# A minibinder against a 3'-5' exonuclease from Pistricoccus aurantiacus

We began with a helical minibinder of 63 residues, its first and third helices resting against the 3'-5' exonuclease of Pistricoccus aurantiacus. Every structure and outcome here was computed, so effects on binding are plausible guesses rather than measurements.

Target: MFKTWRRIVDRRRQSDGYYGWLFNPYTGNELVAIDCETTGPDPRSAELVAIGAIKLRDARLLVSDALELRLTPPASLAGNSIRFHGLRRIDLENGIERRDALQHFLEFVGNRPLVSWGIDFDLMILNRYLRAEFDFELPNARLDVAKRYAQRQRCAYSPPEPAPCFKAACRSLDIPLIQRSPLGNAMGAGLLHLRLAREDRSPSLARLAAPTHKVSSKEFLS

Starting design: MSEEELEEILEELEKWRKVLEEFGIDISKIKDKREKVKKFFERHGKPFVAAFIALLAELEEEE

Computed backbone of the complex, before any changes:
């Protein structure tokens, strides 16, 4: 209820603004995998340190469409110039101001669906900043790989492991371990998503899971 | 970097080959690009992910 009302209000407020297009329905074939590095575990007080993002299209990873932004508490404009020429996103390690980082992020993701491991945590922090800087919350559809993976494990015949973690999920689905970084984690979450989406289309997976529950990017439209 | 370090990087790239090809990135020619791999990882220092992404994108552009 509150989320739907908030989106209606934000859409009306932004309809004539620079970011009004973010509220249009997304009709393309891309997703953006994201990851946020933060200062602590409580999304109400944690500060954003870095954002990693990478695009997916038609079950493909777009390595030339990747972003890594670093913010420092307090954020600094004294860093090197920002370069957005594909692979050079890593040069942003000197940090940038919060408002500028959010603008780059918004322009990078557009109105595409977002996917992450534990995306609600990331979005609570991002939306706190977006409300402060731009007076809206992200309208993007969201996909949570951790929830999808947990649902898969609950329905599987094999004995469940203790609480699932990102590394365990990657090993379970034959995704090589990636060095811990926002971009590396975003890439891993994207690959997990692609692998899980392929299983949803497989007849053999249907024998292992209850057919009454289905999660896909199409179910998160609007 | 030593030849042993380069071989470890190439083995790691080979572990990724199947996953990358599954999802649209072809690195089958990586054996023929040893010097390119060496230069990327030397230039990028220790941030393996950064050098890895840079190499993958350049290989994608060559296709």
């Amino acid at each position: 209820m509150f989320k739907t009302w908030r989106r209606i209000v934000d859409r009306r407020r932004q309809s004539d603004g620079y970011y009004g297009w973010l509220f249009n329905p997304y009709t393309g074939n891309e997703l953006v995998a994201i990851d946020c590095e933060t200062t602590g575990p409580d999304p109400r007080s944690a500060e954003l340190v870095a954002i990693g993002a990478i695009k997916l299209r038609d079950a493909r990873l777009l390595v030339s469409d990747a972003l890594e932004l670093r913010l420092t508490p307090p954020a600094s404009l004294a860093g090197n110039s920002i370069r957005f020429h594909g692979l050079r996103r890593i040069d942003l390690e000197n940090g940038i101001e919060r408002r500028d980082a959010l603008q780059h992020f918004l322009e990078f993701v557009g109105n595409r669906p977002l996917v992450s491991w534990g995306i609600d945590f990331d979005l609570m922090i991002l939306n706190r900043y977006l409300r402060a800087e731009f007076d809206f919350e992200l309208p993007n559809a969201r996909l949570d790989v951790a929830k999808r993976y947990a649902q898969r494990q609950r329905c599987a015949y094999s004995p469940p492991e203790p609480a699932p973690c990102f590394k365990a999920a990657c090993r379970s689905l034959d995704i090589p371990l990636i060095q811990r970084s926002p971009l590396g984690n975003a890439m891993g979450a994207g690959l997990l998503h692609l692998r899980l989406a392929r299983e949803d289309r497989s007849p053999s997976l249907a024998r292992l899971a209850a057919p009454t529950h289905k999660v896909s990017s199409k179910e998160f439209l609007s | 970097m030593s030849e042993e370090e380069l071989e470890e990087i190439l083995e790691e790239l080979e572990k990724w080959r199947k996953v990358l090809e599954e999802f649209g990135i072809d690195i089958s020619k990586i054996k023929d690009k040893r010097e390119k791999v060496k230069k990327f990882f030397e230039r990028h220092g220790k941030p393996f992910v950064a050098a890895f992404i840079a190499l993958l994108a350049e290989l994608e552009e060559e296709e």

On binder helix 1, Trp16, Val19 and Phe23 covered a hydrophobic patch including the target's Pro176, Ile178, Met187, Leu191 and Leu194, while Glu22 formed salt bridges with target Arg195 and Arg198. The binder's loop residue Ile25 touched target Leu61 and Val63. On helix 3, Val49 and Ile53 lay along the target between Ile178 and Met187, and Leu56 and Ala57 met target Val63.

Each variant was built on the best design so far, which we'll call the working design.

## Phe48Trp and Leu56Pro

When Phe48Trp and Leu56Pro were modeled, the complex was destabilized. Phe48 had only grazed target Gln179, whereas Leu56 had rested on Val63. The variant could not be placed reliably. Proline lacks a backbone amide hydrogen and may have disrupted helix 3.

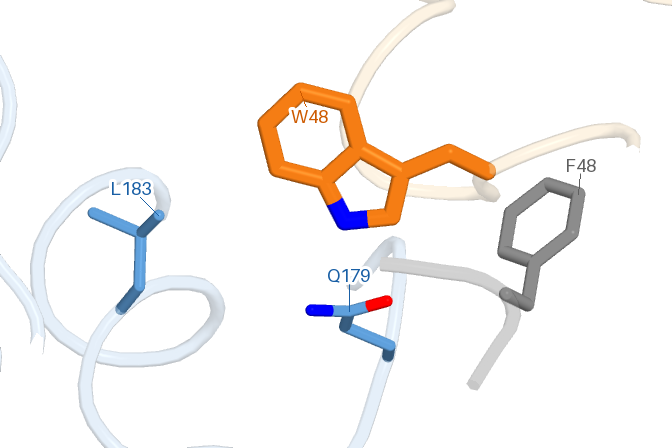
Phe48Trp near target Gln179 and Leu183, with the old side chain gray, the new one orange and target residues blue. Each close-up shows one of several predicted models, with close polar atoms joined by dashes; a bond that most other predictions lack is treated as absent in the text.

## Phe23Ile and Ala50Asp

Given Phe23Ile and Ala50Asp, the variant was expected to fall short of the working design, and its position was uncertain. Isoleucine may have been too short to cover target Leu191, Leu194 and Arg195 as the ring had. Ala50 had no lasting contact, though a charge there could also have mattered.

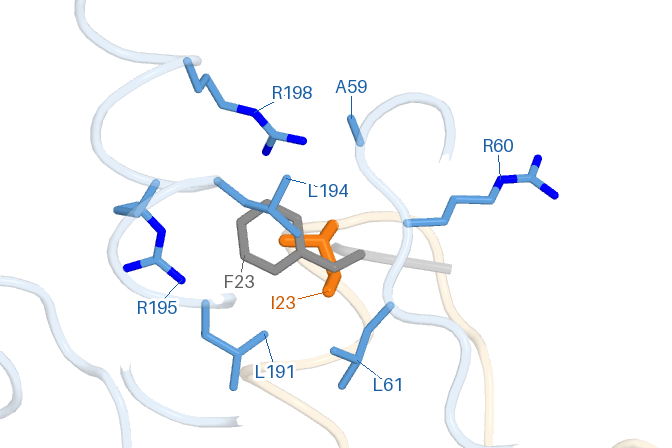
Phe23Ile, overlaid on the earlier pose, near target Leu191, Leu194 and Arg195.

## Glu22His and Phe23Val

In simulations, the Glu22His and Phe23Val variant was predicted to bind less favorably than the working design. No dependable arrangement emerged. It gave up both the charge facing target Arg195 and Arg198 and the ring against Leu194, and either loss could have been responsible.

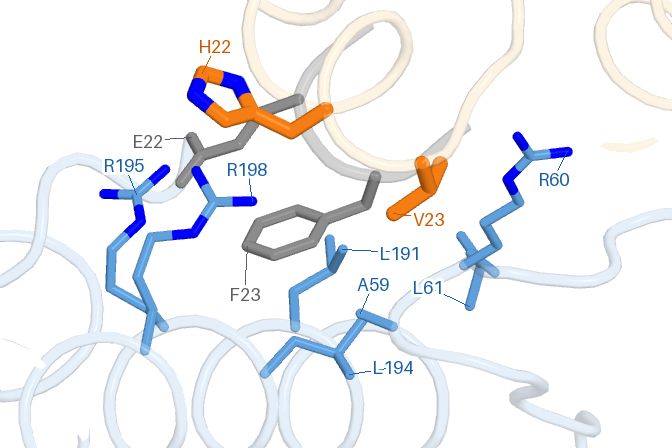
Glu22His and Phe23Val, overlaid on the earlier pose, near target Leu194, Arg195 and Arg198.

## Phe23Leu and Lys46Glu

Modeling Phe23Leu with Lys46Glu destabilized the complex and left its geometry unresolved. Lys46 had made no regular target contact. Leucine, like isoleucine and valine, kept position 23 hydrophobic, so the ring's size and flatness seemed to matter, although each substitution had a companion.

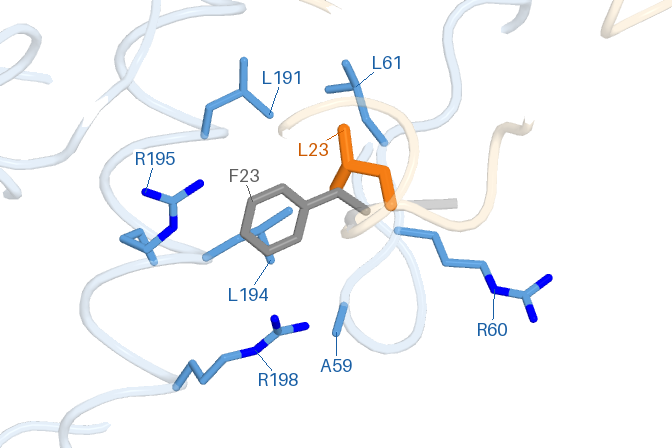
Phe23Leu, overlaid on the earlier pose, near target Leu191, Leu194 and Arg195.

## Glu12Asp and Glu60Ile

With Glu12Asp and Glu60Ile, the variant was expected to bind less well than the working design, and it found no trustworthy placement. Glu12 had merely brushed target Leu177, and Glu60 target Val63, so the contacts offered little explanation.

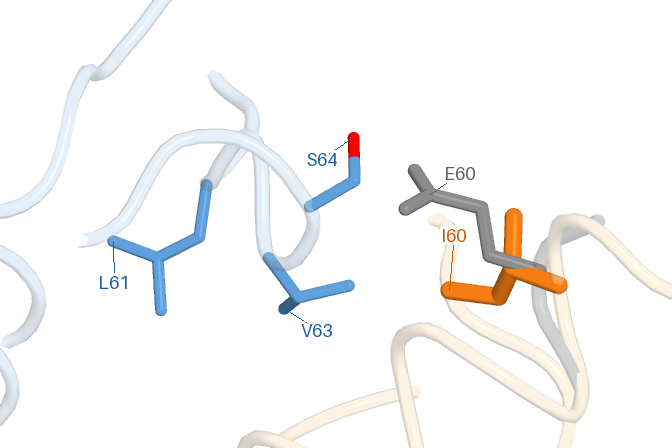
Glu60Ile near target Leu61, Val63 and Ser64.

## Glu22Phe and Glu58Ser

The Glu22Phe and Glu58Ser variant was computed to bind less favorably than the working design, with no clear docking position. Glu58 had not engaged the target, so suspicion fell on position 22, where phenylalanine could not form salt bridges with target Arg195 and Arg198.

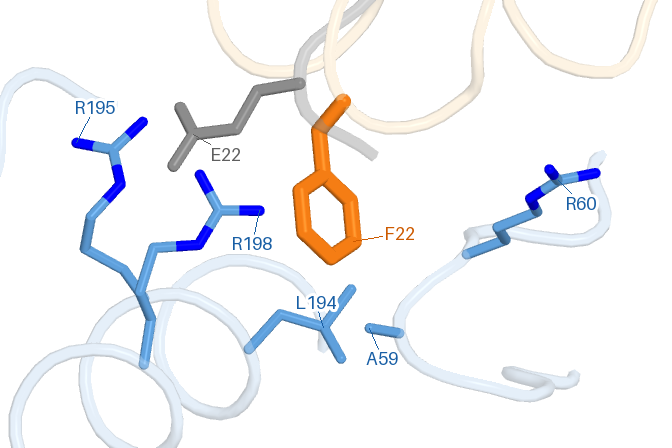
Glu22Phe, overlaid on the earlier pose, near target Arg195 and Arg198.

## Glu22Lys and Ala54Ile

When Glu22Lys and Ala54Ile were modeled, the complex was destabilized, and its arrangement was doubtful. Lysine put a positive charge where glutamate had met the target's arginines, plausibly turning attraction into repulsion. Ala54 had lacked any consistent contact.

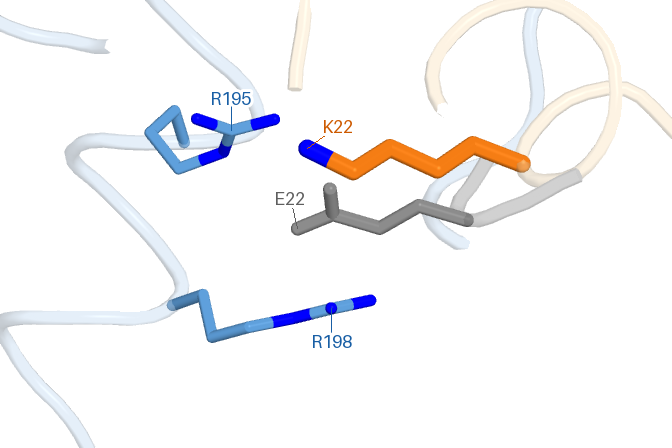
Glu22Lys, overlaid on the earlier pose, near target Arg195 and Arg198.

## Ile25Asn and Glu61Arg

Given Ile25Asn and Glu61Arg, the variant was expected to surpass the working design by a wide margin, and it took over that role. Where isoleucine had leaned on target Leu61 and Val63, Asn25 hydrogen-bonded to the Leu61 backbone and lay against Arg60. Binder Leu20 now covered Leu61 and Val63, and Phe23 reached Arg198, while Leu56 loosened from Val63.

The target loop thus gained a polar partner and kept its hydrophobic cover, a plausible source of the improvement. Binder Arg61, newly grazing Ser64, may also have contributed.

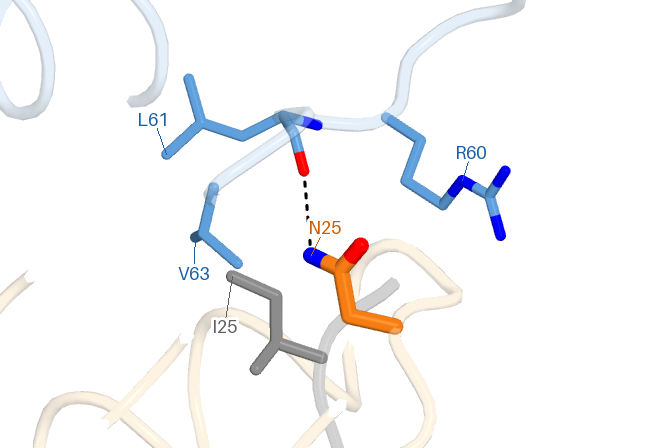
Ile25Asn near target Arg60, Leu61 and Val63.

## Phe52Tyr and Leu56Phe

In simulations, the Phe52Tyr and Leu56Phe variant was predicted to bind less favorably than the working design. Tyr52 lost phenylalanine's contact with target Ile178, and Phe56 still only skimmed Val63. Binder Phe23 gained a backbone hydrogen bond to target Leu61, but Trp16 slipped off Leu177 and Leu191, and Leu20 off Leu61. The added bulk may have shifted helix 1.

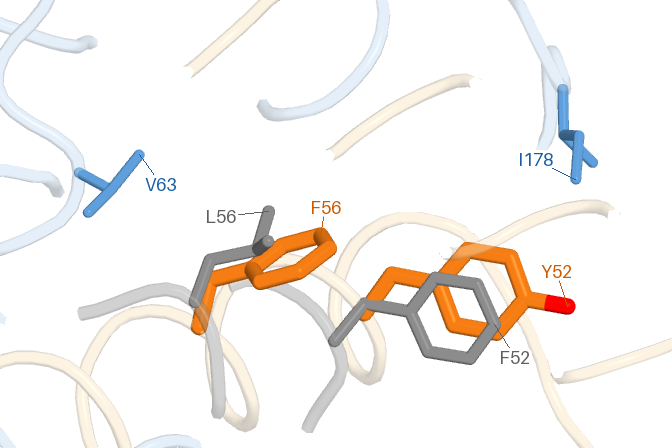
Phe52Tyr and Leu56Phe near target Val63 and Ile178.

## Glu22Val and Gly24Val

Modeling Glu22Val with Gly24Val greatly destabilized the complex, leaving no credible placement. Valine could not keep Glu22's salt bridge to target Arg195. Replacing Gly24, which had brushed Arg60, may also have strained the binder's loop, since valine tolerates far fewer backbone shapes.

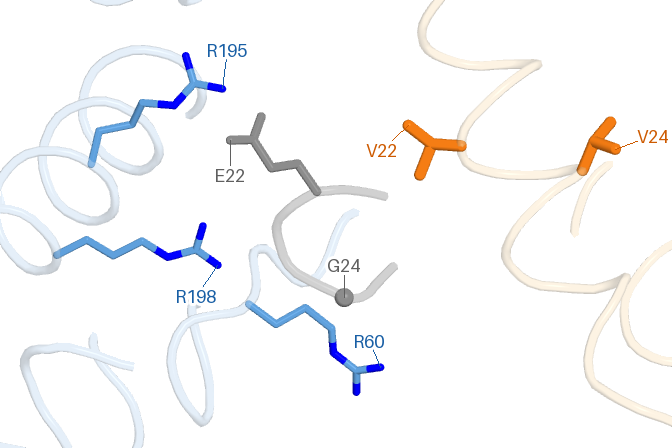
Glu22Val and Gly24Val, overlaid on the earlier pose, near target Arg60, Arg195 and Arg198.

## Phe48Lys and Val49Ala

With Phe48Lys and Val49Ala, the variant was expected to outdo the working design, and it was carried forward. Neither residue at position 48 held the target, and Ala49 only grazed Ile178 and Ser181, where valine had packed. Trp16 left target Leu177 and Asn25 left Arg60, but binder Glu60 gained hydrogen bonds to the backbone of Val63 and Ser64. Perhaps the smaller side chain let helix 3 settle differently.

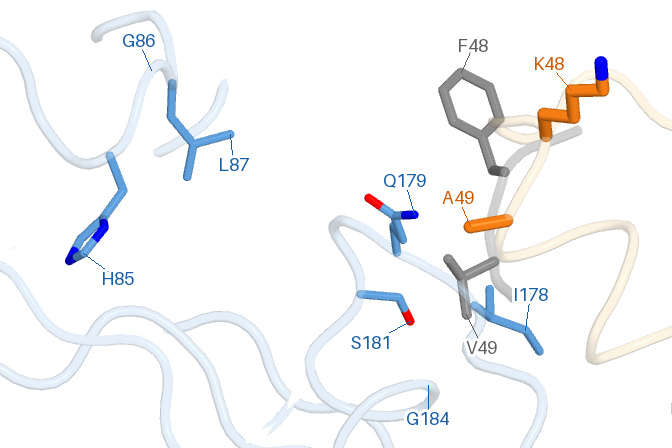
Val49Ala and Phe48Lys near target Ile178, Gln179 and Ser181.

## Asn25Arg and Glu60Asp

The Asn25Arg and Glu60Asp variant was computed to bind about as favorably as the working design, which stayed in place. Arg25 gave up the hydrogen bond to target Leu61 and approached the like-charged Arg57, and Leu20 lost its packing on Leu61. However, binder Phe23 gained a backbone hydrogen bond to Leu61, and Asp60 kept the bonds to Val63 and Ser64, which may have evened things out.

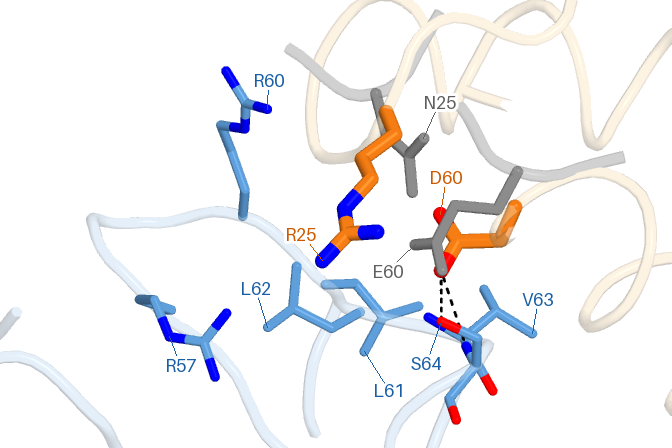
Glu60Asp and Asn25Arg near target Arg57, Leu61, Val63 and Ser64.

## Arg17Lys and Asn25Val

When Arg17Lys and Asn25Val were modeled, the complex was strongly destabilized. Position 17 made no stable target contact either way. Val25 traded the hydrogen bond for packing on target Leu61 and Val63, while Leu20 lost both and Glu60 lost its bond to the Val63 backbone. Phe23 again bonded to Leu61, apparently without compensating. A branched hydrophobic residue at 25 seemed to compete with Leu20, as isoleucine may have done originally.

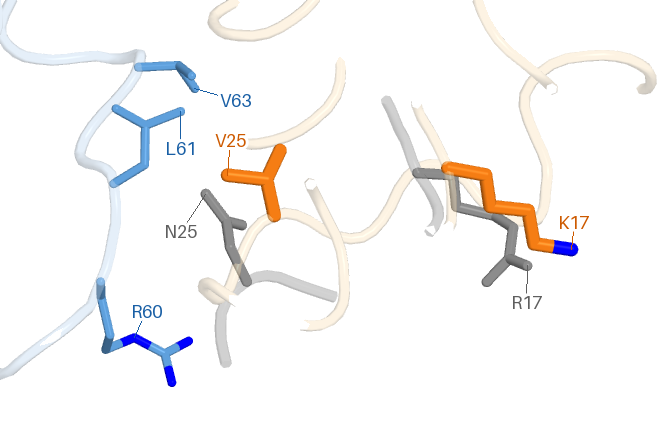
Asn25Val and Arg17Lys, with target Arg60, Leu61 and Val63.

## Phe52Trp and Glu60Asp

Given Phe52Trp and Glu60Asp, the variant was expected to trail the working design. Trp52 stayed on target Ile178, but Asp60 merely packed on Val63, without glutamate's hydrogen bonds. Phe23 lost target Leu191, although Trp16 regained Leu177 and Asn25 regained Arg60. Aspartate had kept those bonds earlier, so its shorter reach perhaps mattered only alongside the larger ring.

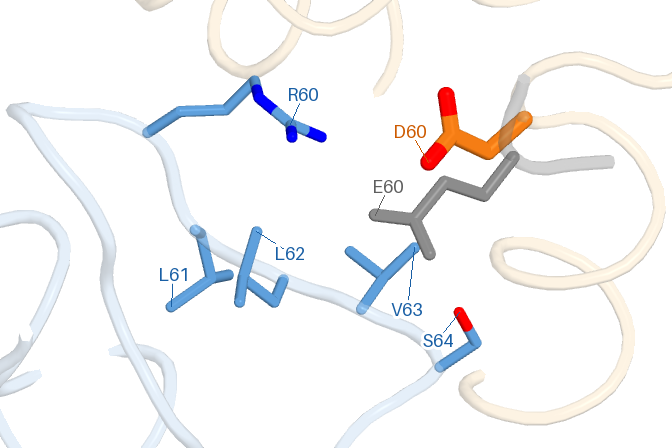
Glu60Asp near target Leu62, Val63 and Ser64.

## Glu22Arg and Leu56His

In simulations, the Glu22Arg and Leu56His variant was predicted to bind far less favorably than the working design and could not be positioned with confidence. Arginine replaced the salt bridges to target Arg195 and Arg198 with likely repulsion. Histidine brought polarity where Leu56 had lightly touched the hydrophobic Val63, Ile178 and Met187.

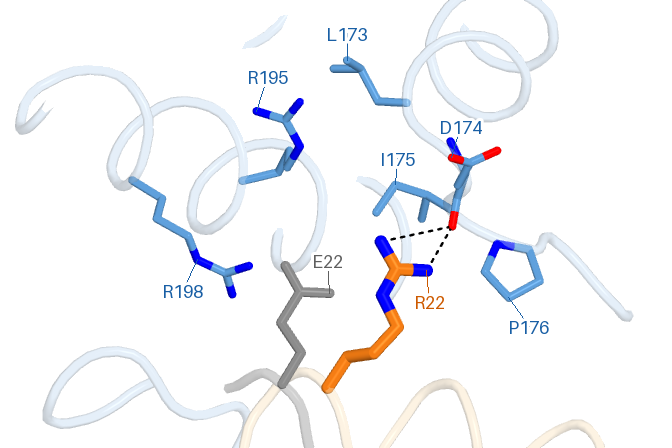
Glu22Arg near target Pro176, Arg195 and Arg198.

## Ala49Ser and Leu56Asp

Modeling Ala49Ser with Leu56Asp severely destabilized the complex, and its geometry was again unclear. Both old residues had made only light contact, each including target Ile178. Stripping water from an aspartate in such hydrophobic surroundings would be costly, though serine's share could not be separated.

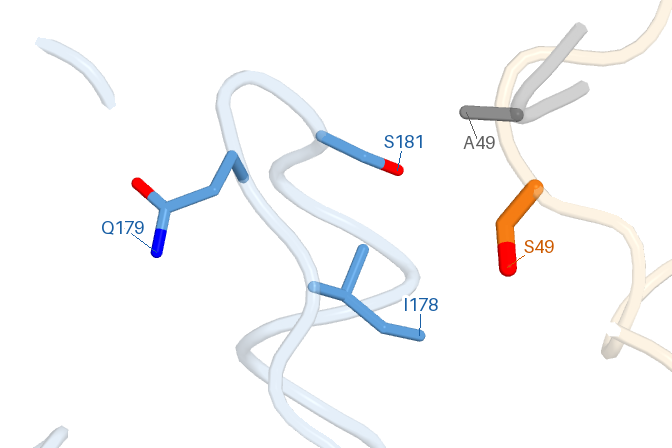
Ala49Ser near target Ile178, Gln179 and Ser181.

## Lys48Trp and Glu63Ala

With Lys48Trp and Glu63Ala, the variant was expected to surpass the working design, and it was kept. Neither position held the target before or after, so contacts did not explain the gain. Trp48's acceptance here suggested that proline had been the trouble in the first variant.

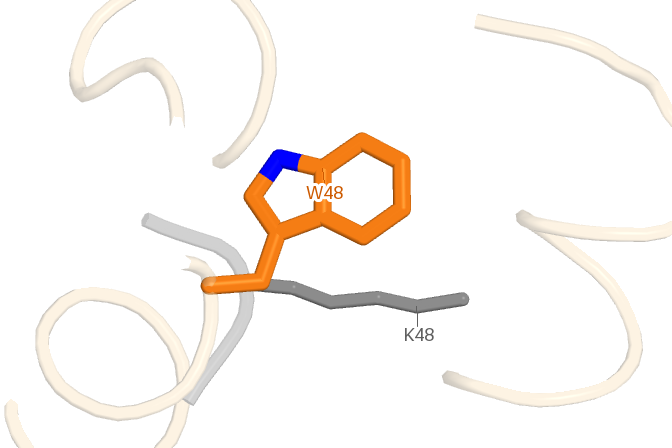
Lys48Trp, with no target residue close enough to be drawn.

## The final design and what the target wanted

That last variant was the best overall, carrying Ile25Asn, Phe48Trp, Val49Ala, Glu61Arg and Glu63Ala. Its interface was confidently modeled, and it was predicted to bind far better than the start.

Final design: MSEEELEEILEELEKWRKVLEEFGNDISKIKDKREKVKKFFERHGKPWAAAFIALLAELEREA

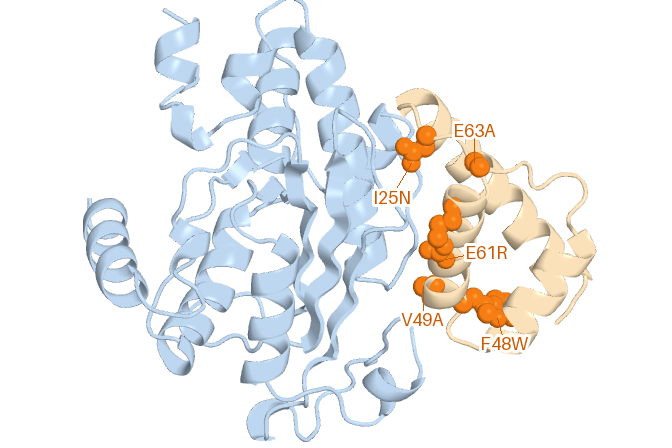
The final complex, with the target pale blue, the binder pale orange and side chains changed from the start as orange spheres.

Because substitutions came in pairs, the lessons remained inferences. The predictions favored hydrophobic cover from binder Trp16, Val19, Phe52 and Ile53 over the target surface around Pro176, Ile178, Met187 and Leu191. They favored an aromatic ring at binder position 23 against Leu194, and a negative charge at 22 facing Arg195 and Arg198. Along the target's loop from Leu61 to Ser64, they favored packing by Leu20 and Ala57, with hydrogen bonds from Asn25 and Glu60. A small alanine appeared to suit position 49.

They disfavored variants that removed the acid at 22, shrank the ring at 23, put a branched hydrophobic residue at 25, enlarged Phe52, or replaced Leu56 with proline, a ring or a charge.